# Side-chain substitutions in a minibinder against a response regulator

The target is a response regulator from Pseudomonadota, or possibly one domain of it.

Target sequence: MARILIAEDEDTLRTLVVRGLTQEGHDVIAAADGAEALDVLGREEGRFDLLLTDIRMPLMDGIALALSAARDYPDLIILLMTAYADQRERAHGLEALIHDVITKPFTLAELKVAVGEALASRGKAATGEAPDGGVSDGGGAGGA

Starting minibinder sequence: MSRLERLIRRVRSREEAEAVLAAFRQEKDRDVEGSRRRGEYSPEQEAIASAAWDGFIEQLARRFKEKLAQ

Folding the sequences together gives this model.
């Protein structure tokens, strides 16, 4: 089970995602824009496992939110959502910060799989890159 | 280890750190200017985006300086 912050400015999609992830047993907090999401992160002292954010939002978009979150909460896993190919290209330069980009439209089942995979990646970071006595590319566990 | 910590760990010299920082500055310019040219940013959105990029890049520079001073 995980604690998830969603930033999504469209009410219908935000509600559906909250319900779907709550049914998976996650503790889900919602924000309607990037500034609200940052306020929530600050208030909760970054105590989230995952940030799920749309890229296209008013004022503070998901790229700006992701940069701010990565700066202040480096252990937070970041997933972006977008319907637009050019917005997906914006995320390409941010592979050091974000786990993945989910392309709309998606089913709730696809979202649940993507969230589950992102959360599973937390355990892999504990071993680094080392093979036994070595490197993630050798040991696979940090990278497997 | 977070994605950011893995990035910092891989940098072994001042030259590598400067190259990474330069790459992020270039990515900032591409992202912010690209979004402005596409009409996707008001002046307020551009300022917010630029500040987020600058804050991240400045923190990364500080982390590199701390690592390489050891």
């Amino acid at each position: 089970m995980a604690r998830i912050l969603i930033a999504e400015d469209e009410d219908t999609l935000r509600t559906l995602v909250v319900r779907g992830l709550t049914q998976e047993g996650h503790d889900v907090i919602a924000a309607a824009d990037g500034a609200e999401a940052l306020d929530v992160l600050g208030r909760e002292e970054g105590r989230f496992d995952l940030l799920l954010t749309d890229i296209r939002m008013p004022l503070m978009d998901g790229i700006a939110l992701a940069l701010s979150a990565a700066r202040d909460y480096p252990d937070l896993i970041i997933l972006l959502m977008t319907a637009y190919a050019d917005q997906r290209e914006r995320a390409h330069g941010l592979e050091a910060l974000i786990h993945d980009v989910i392309t709309k439209p998606f089913t709730l089942a696809e979202l649940k799989v993507a969230v589950g995979e992102a959360l599973a990646s937390r355990g892999k970071a504990a071993t680094g890159e080392a093979p036994d006595g070595g490197v993630s590319d050798g040991g696979g566990a940090g990278g497997a | 280890m977070s994605r950011l910590e893995r990035l910092i760990r891989r940098v072994r010299s001042r030259e590598e750190a400067e190259a990474v920082l330069a790459a992020f500055r270039q990515e900032k310019d591409r992202d912010v200017e690209g979004s402005r040219r596409r009409g996707e940013y008001s002046p307020e959105q551009e300022a917010i985006a630029s500040a987020a990029w600058d804050g991240f890049i400045e923190q990364l520079a500080r982390r590199f300086k701390e690592k390489l001073a050891q």

All structures and outcomes described here are computed rather than measured, and real binding may differ.

## The binder's third helix

The first round substitutes F to L at position 56, and predicted binding weakens relative to the starting design, which remains the incumbent. Binder F56 rests against target L67, A70, R71 and L97. Leucine reaches only R71 and L97, so it probably fills this largely nonpolar patch less well, despite small contact gains elsewhere.

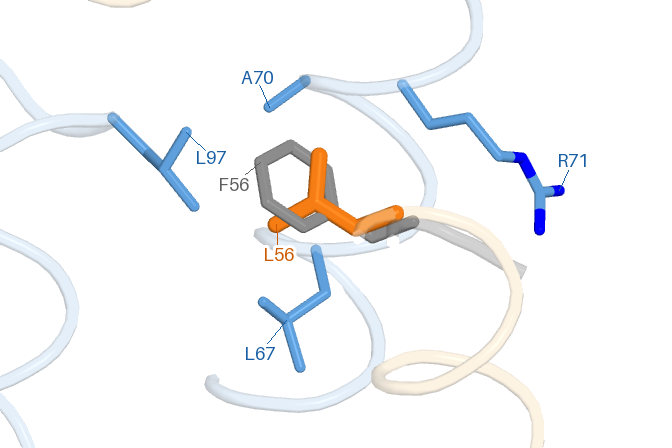
F to L at position 56 beside target L67, A70, R71 and L97, with the old side chain gray, the new one orange and target residues blue. In every panel, a dashed line is a polar contact in that particular model; a bond that most other predictions lack is treated as absent in the text.

The variant with Q to R at position 59 shows a large loss of predicted affinity and is discarded. Binder Q59 lies against target R71, whereas the variant cannot be placed reliably on the target. Repulsion between neighboring arginines is a plausible cause.

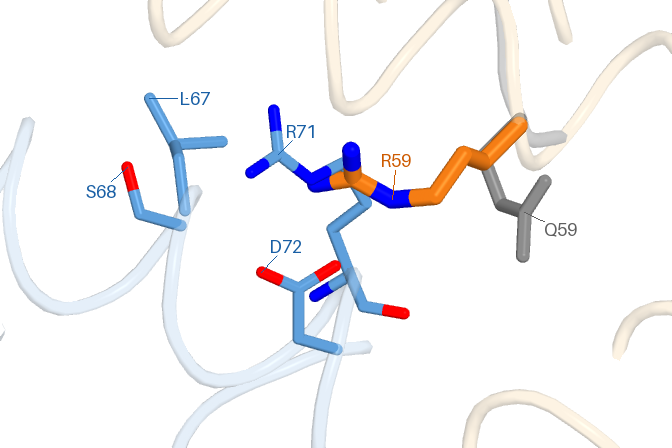
Q to R at position 59, overlaid on the earlier pose, near target L67, S68, R71 and D72.

## The second helix and the amino terminus

Relative to the incumbent, Q to R at position 26 makes a better predicted binder, and the substitution is carried forward. Neither residue at this second-helix position touches the target consistently, so the contacts do not explain the gain.

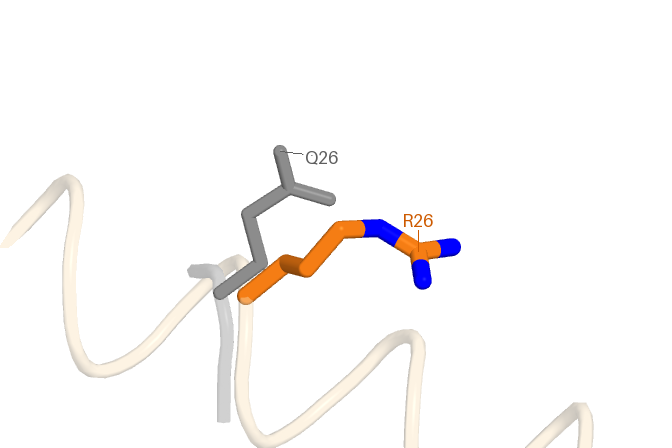
Q to R at position 26, with no target residue close enough to draw.

With E to L at position 27, predicted binding improves, and this variant becomes the incumbent. The glutamate sits against target loop residue G93; leucine keeps that contact and adds P131. Glycine and proline offer no charge to pair with, which may favor a nonpolar neighbor. Binder R30 also gains hydrogen bonds to the backbone of target R90 and H92, although binder R3 loses its bond to target I98.

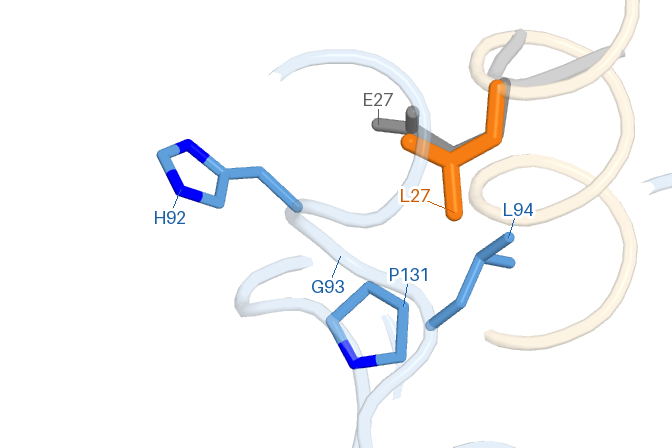
E to L at position 27 near target H92, G93, L94 and P131, with the old binder overlaid on the new pose.

Substituting R to L at position 3 brings a large loss of predicted affinity and is not kept. From the first helix, binder R3 hydrogen-bonds to the backbone of target E95 and touches A96 and A126. The leucine variant yields no dependable model of the complex, suggesting that the arginine helps fix the binder in place.

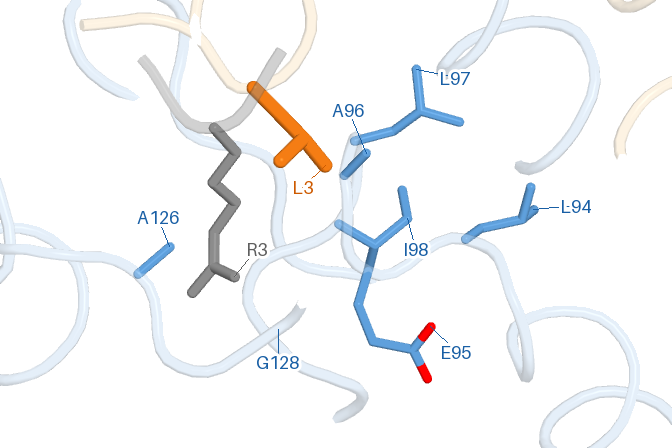
R to L at position 3, overlaid on the earlier pose, near target E95, A96, I98 and A126.

Against the same incumbent, R to P at position 3 makes a much poorer predicted binder. Proline retains only target A96, the pose moves, and binder R6 and L7 lose contacts near the target's carboxyl end. Neither leucine nor proline can donate a side-chain hydrogen bond, a shared deficiency that may explain both results. R3 stays.

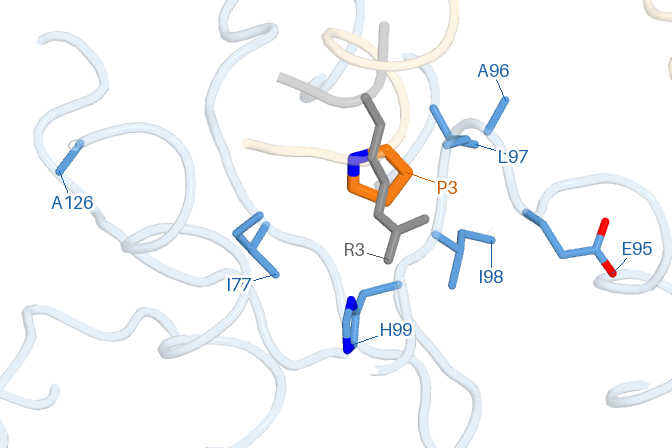
R to P at position 3 near target E95, A96, I98 and A126.

With D to T at position 31, predicted binding is greatly weakened, and the incumbent stands. Binder D31 forms a salt bridge from the second helix to target R90, which the uncharged threonine only grazes. Binder R30 also loses its bond to the R90 backbone. Binder E40 picks up a salt bridge to R90, but this apparently cannot replace the one from position 31.

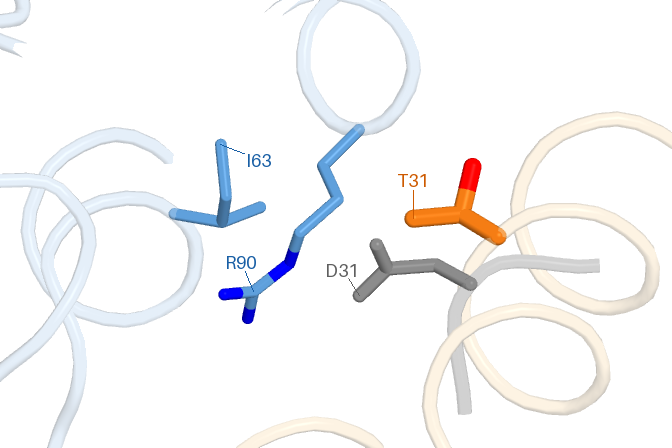
D to T at position 31 beside target I63 and R90.

## The helical faces and their periphery

The variant with V to I at position 20 is about level in predicted affinity and is not adopted. This second-helix residue trades target G134 for A130, and binder R3 regains its bond to the backbone of target I98. Exchanging one small nonpolar contact for another seems to matter little.

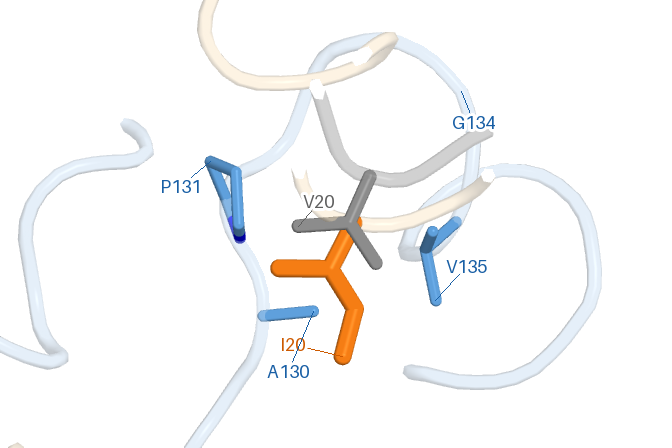
V to I at position 20 near target A130, P131, G134 and V135.

Relative to the incumbent, F to Y at position 56 makes a poorer predicted binder, so F56 is retained. Tyrosine keeps target L67, A70, R71 and L97, and the binder's amino terminus even gains contacts, so the contacts alone do not account for the loss. Taken with the leucine result, it suggests that the site prefers a full aromatic ring without a polar hydroxyl.

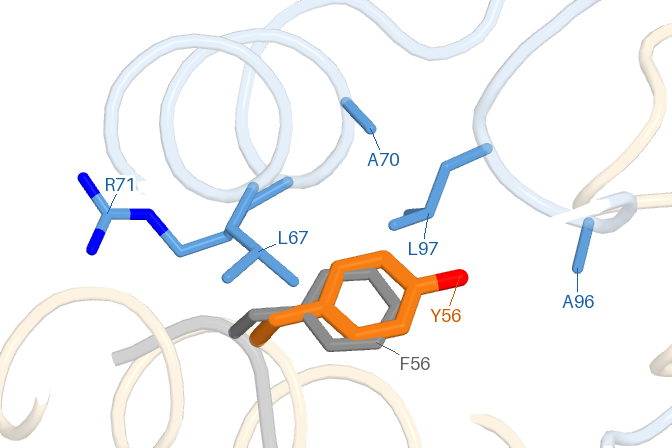
F to Y at position 56 among target L67, A70, R71, A96 and L97.

With K to R at position 65, predicted binding is essentially unchanged, and the incumbent is kept. Neither basic residue engages the target steadily from this part of the third helix. The pose shifts, and binder R6 and L7 release target A125, A126 and A130, which suggests that these contacts are dispensable.

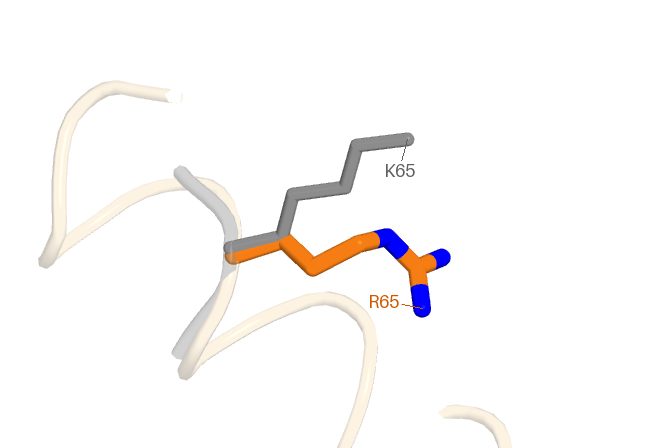
K to R at position 65, with no target residue close enough to draw.

Substituting R to F at position 30 lowers predicted affinity and is rejected. Binder R30, in the second helix, hydrogen-bonds to the backbone of target R90 and H92; phenylalanine makes no lasting contact, and the pose moves. Binder R6 and L7 also lose contacts, but those were expendable in the previous round. The lost hydrogen bonds or the bulky nonpolar ring are likelier causes.

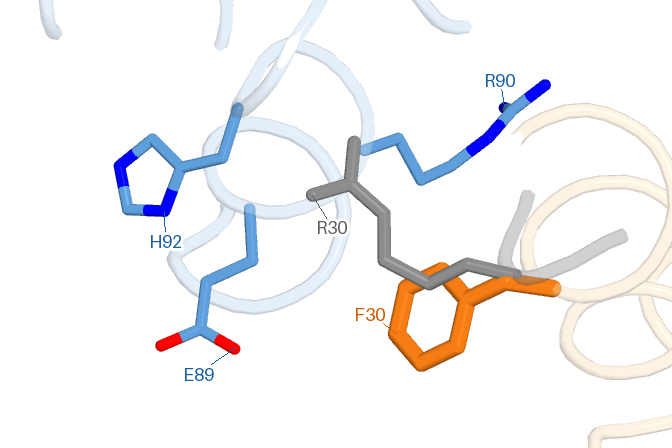
R to F at position 30 near target E89, R90 and H92.

Compared with the incumbent, A to R at position 22 makes a roughly equivalent predicted binder and is left behind. Neither residue at this second-helix site holds a stable contact with the target, consistent with the tolerance for a larger, charged side chain.

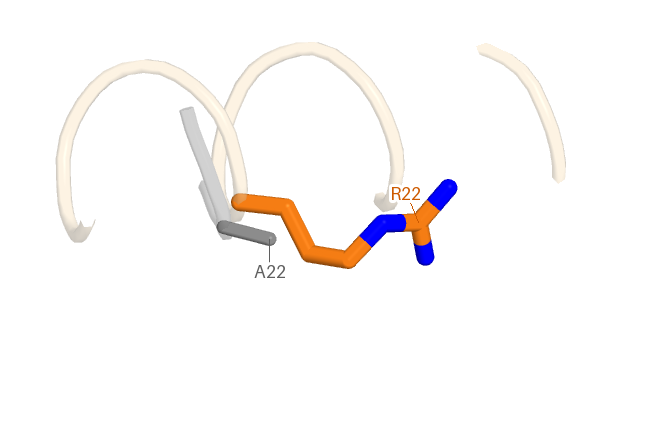
A to R at position 22, with no target residue close enough to draw.

## Around target R90 and L67

With S to Q at position 35, predicted binding improves, and the variant becomes the incumbent. Serine, in the second helix, hardly reaches target R90, whereas the longer glutamine lies along it and hydrogen-bonds to target Q87. The pose adjusts: binder E40 gains a salt bridge to target R56, binder R3 bonds to the backbone of target I98, and binder R6 and L7 lose contacts. Greater reach with a polar tip probably suits this polar surface, though the repositioning may also contribute.

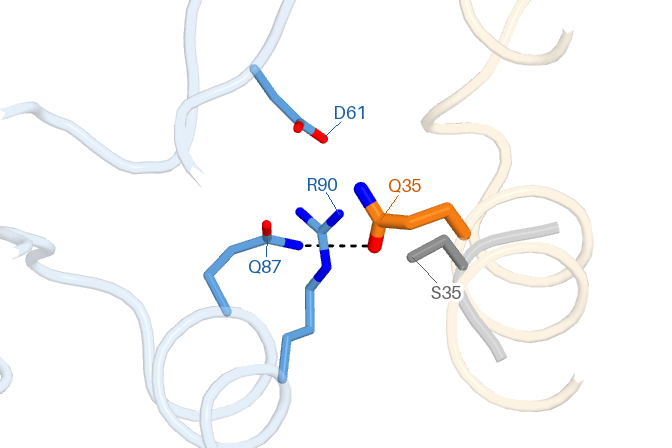
S to Q at position 35 near target D61, Q87 and R90.

The variant with Y to H at position 41 leaves predicted affinity about even and is not taken up. Binder Y41, in a loop, hydrogen-bonds to target D61 and R90; histidine keeps only the D61 bond. In the shifted pose, binder R6 gains contacts, binder R63 loses some, and binder R38 escapes the like charge of target R90. These changes may offset one another.

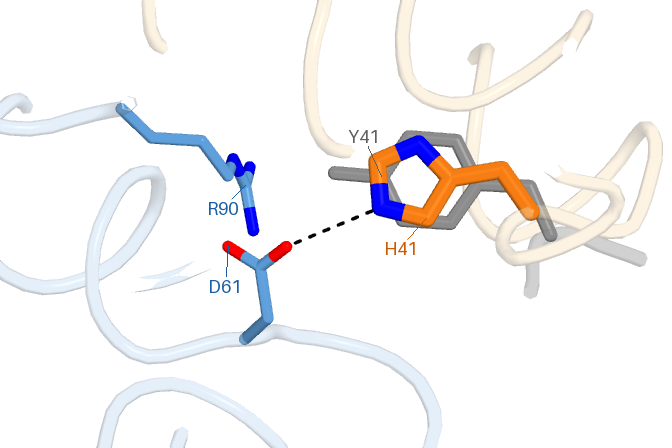
Y to H at position 41 beside target D61 and R90.

Relative to the incumbent, R to Q at position 30 makes a comparable predicted binder, and R30 remains. In this incumbent the arginine bonds only to the backbone of target H92, and glutamine gives that up without evident cost. The earlier phenylalanine penalty may therefore reflect its nonpolar bulk, or the bond to target R90 that the incumbent then had.

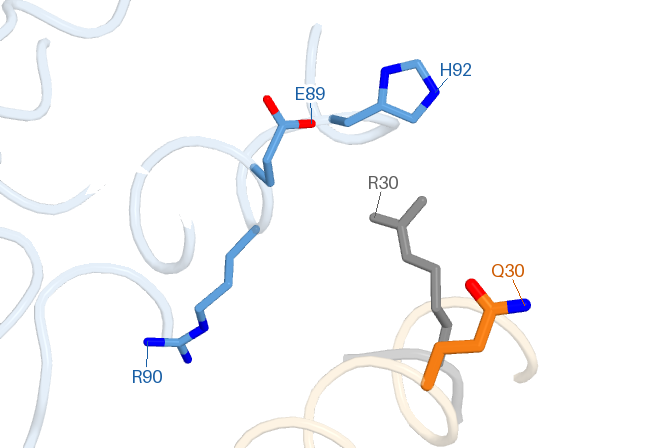
R to Q at position 30 near target E89, R90 and H92.

With W to F at position 53, predicted binding is about the same, and the incumbent holds. From the third helix, tryptophan covers target L67 and L94, while phenylalanine covers I63 and L67. Binder A52 also comes against target L67. Either ring appears adequate for this hydrophobic surface.

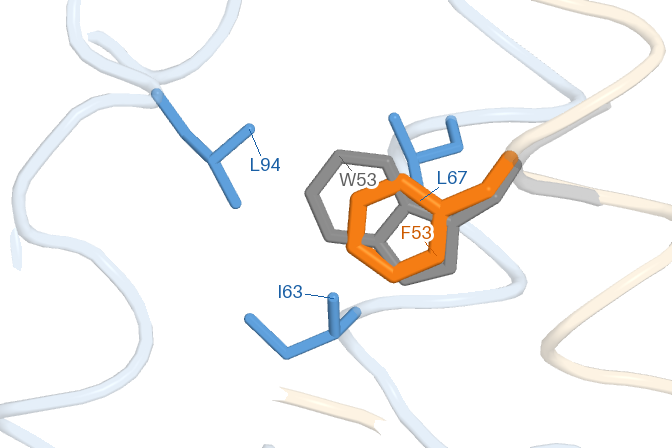
W to F at position 53 near target I63, L67 and L94.

## The interface as a whole

The best design overall carries Q to R at position 26, E to L at position 27 and S to Q at position 35. It is predicted to bind far better than the starting design, with a confidently modelled interface.

Final sequence: MSRLERLIRRVRSREEAEAVLAAFRRLKDRDVEGQRRRGEYSPEQEAIASAAWDGFIEQLARRFKEKLAQ

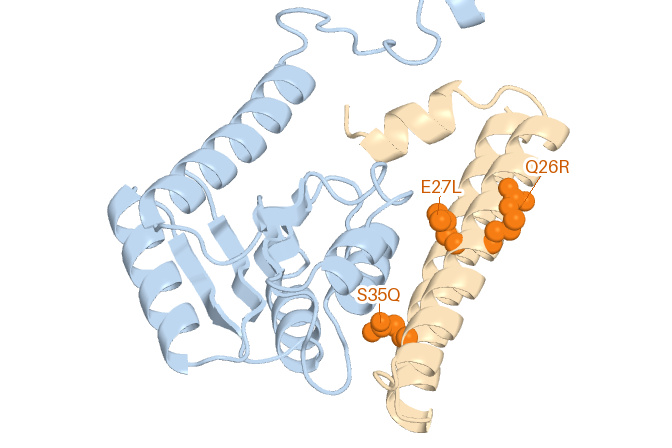
The final complex, with the target pale blue, the binder pale orange and the side chains that differ from the start as orange spheres.

The predictions favor a hydrophobic face on the binder's third helix, with phenylalanine at position 56 against target L67, A70, R71 and L97, and tryptophan or phenylalanine at 53. Binder I48 and A52 extend this face toward target L59, M60 and A64, but were not varied. Leucine is preferred to glutamate at 27, beside target G93.

Around this face, the predictions favor well-placed polar groups: arginine at 3 for the backbone of the target loop from E95 to H99, aspartate at 31 for target R90, and glutamine at 35 for target Q87. Position 41 accepts tyrosine or histidine as a partner for target D61, and position 30 accepts arginine or glutamine. Arginine at 26 is favored without a clear structural reason, while the substitutions tried at 20, 22 and 65 matter little. The predictions argue against leucine or proline at 3, phenylalanine at 30, threonine in place of the charge at 31, leucine or tyrosine at 56, and arginine at 59 beside target R71.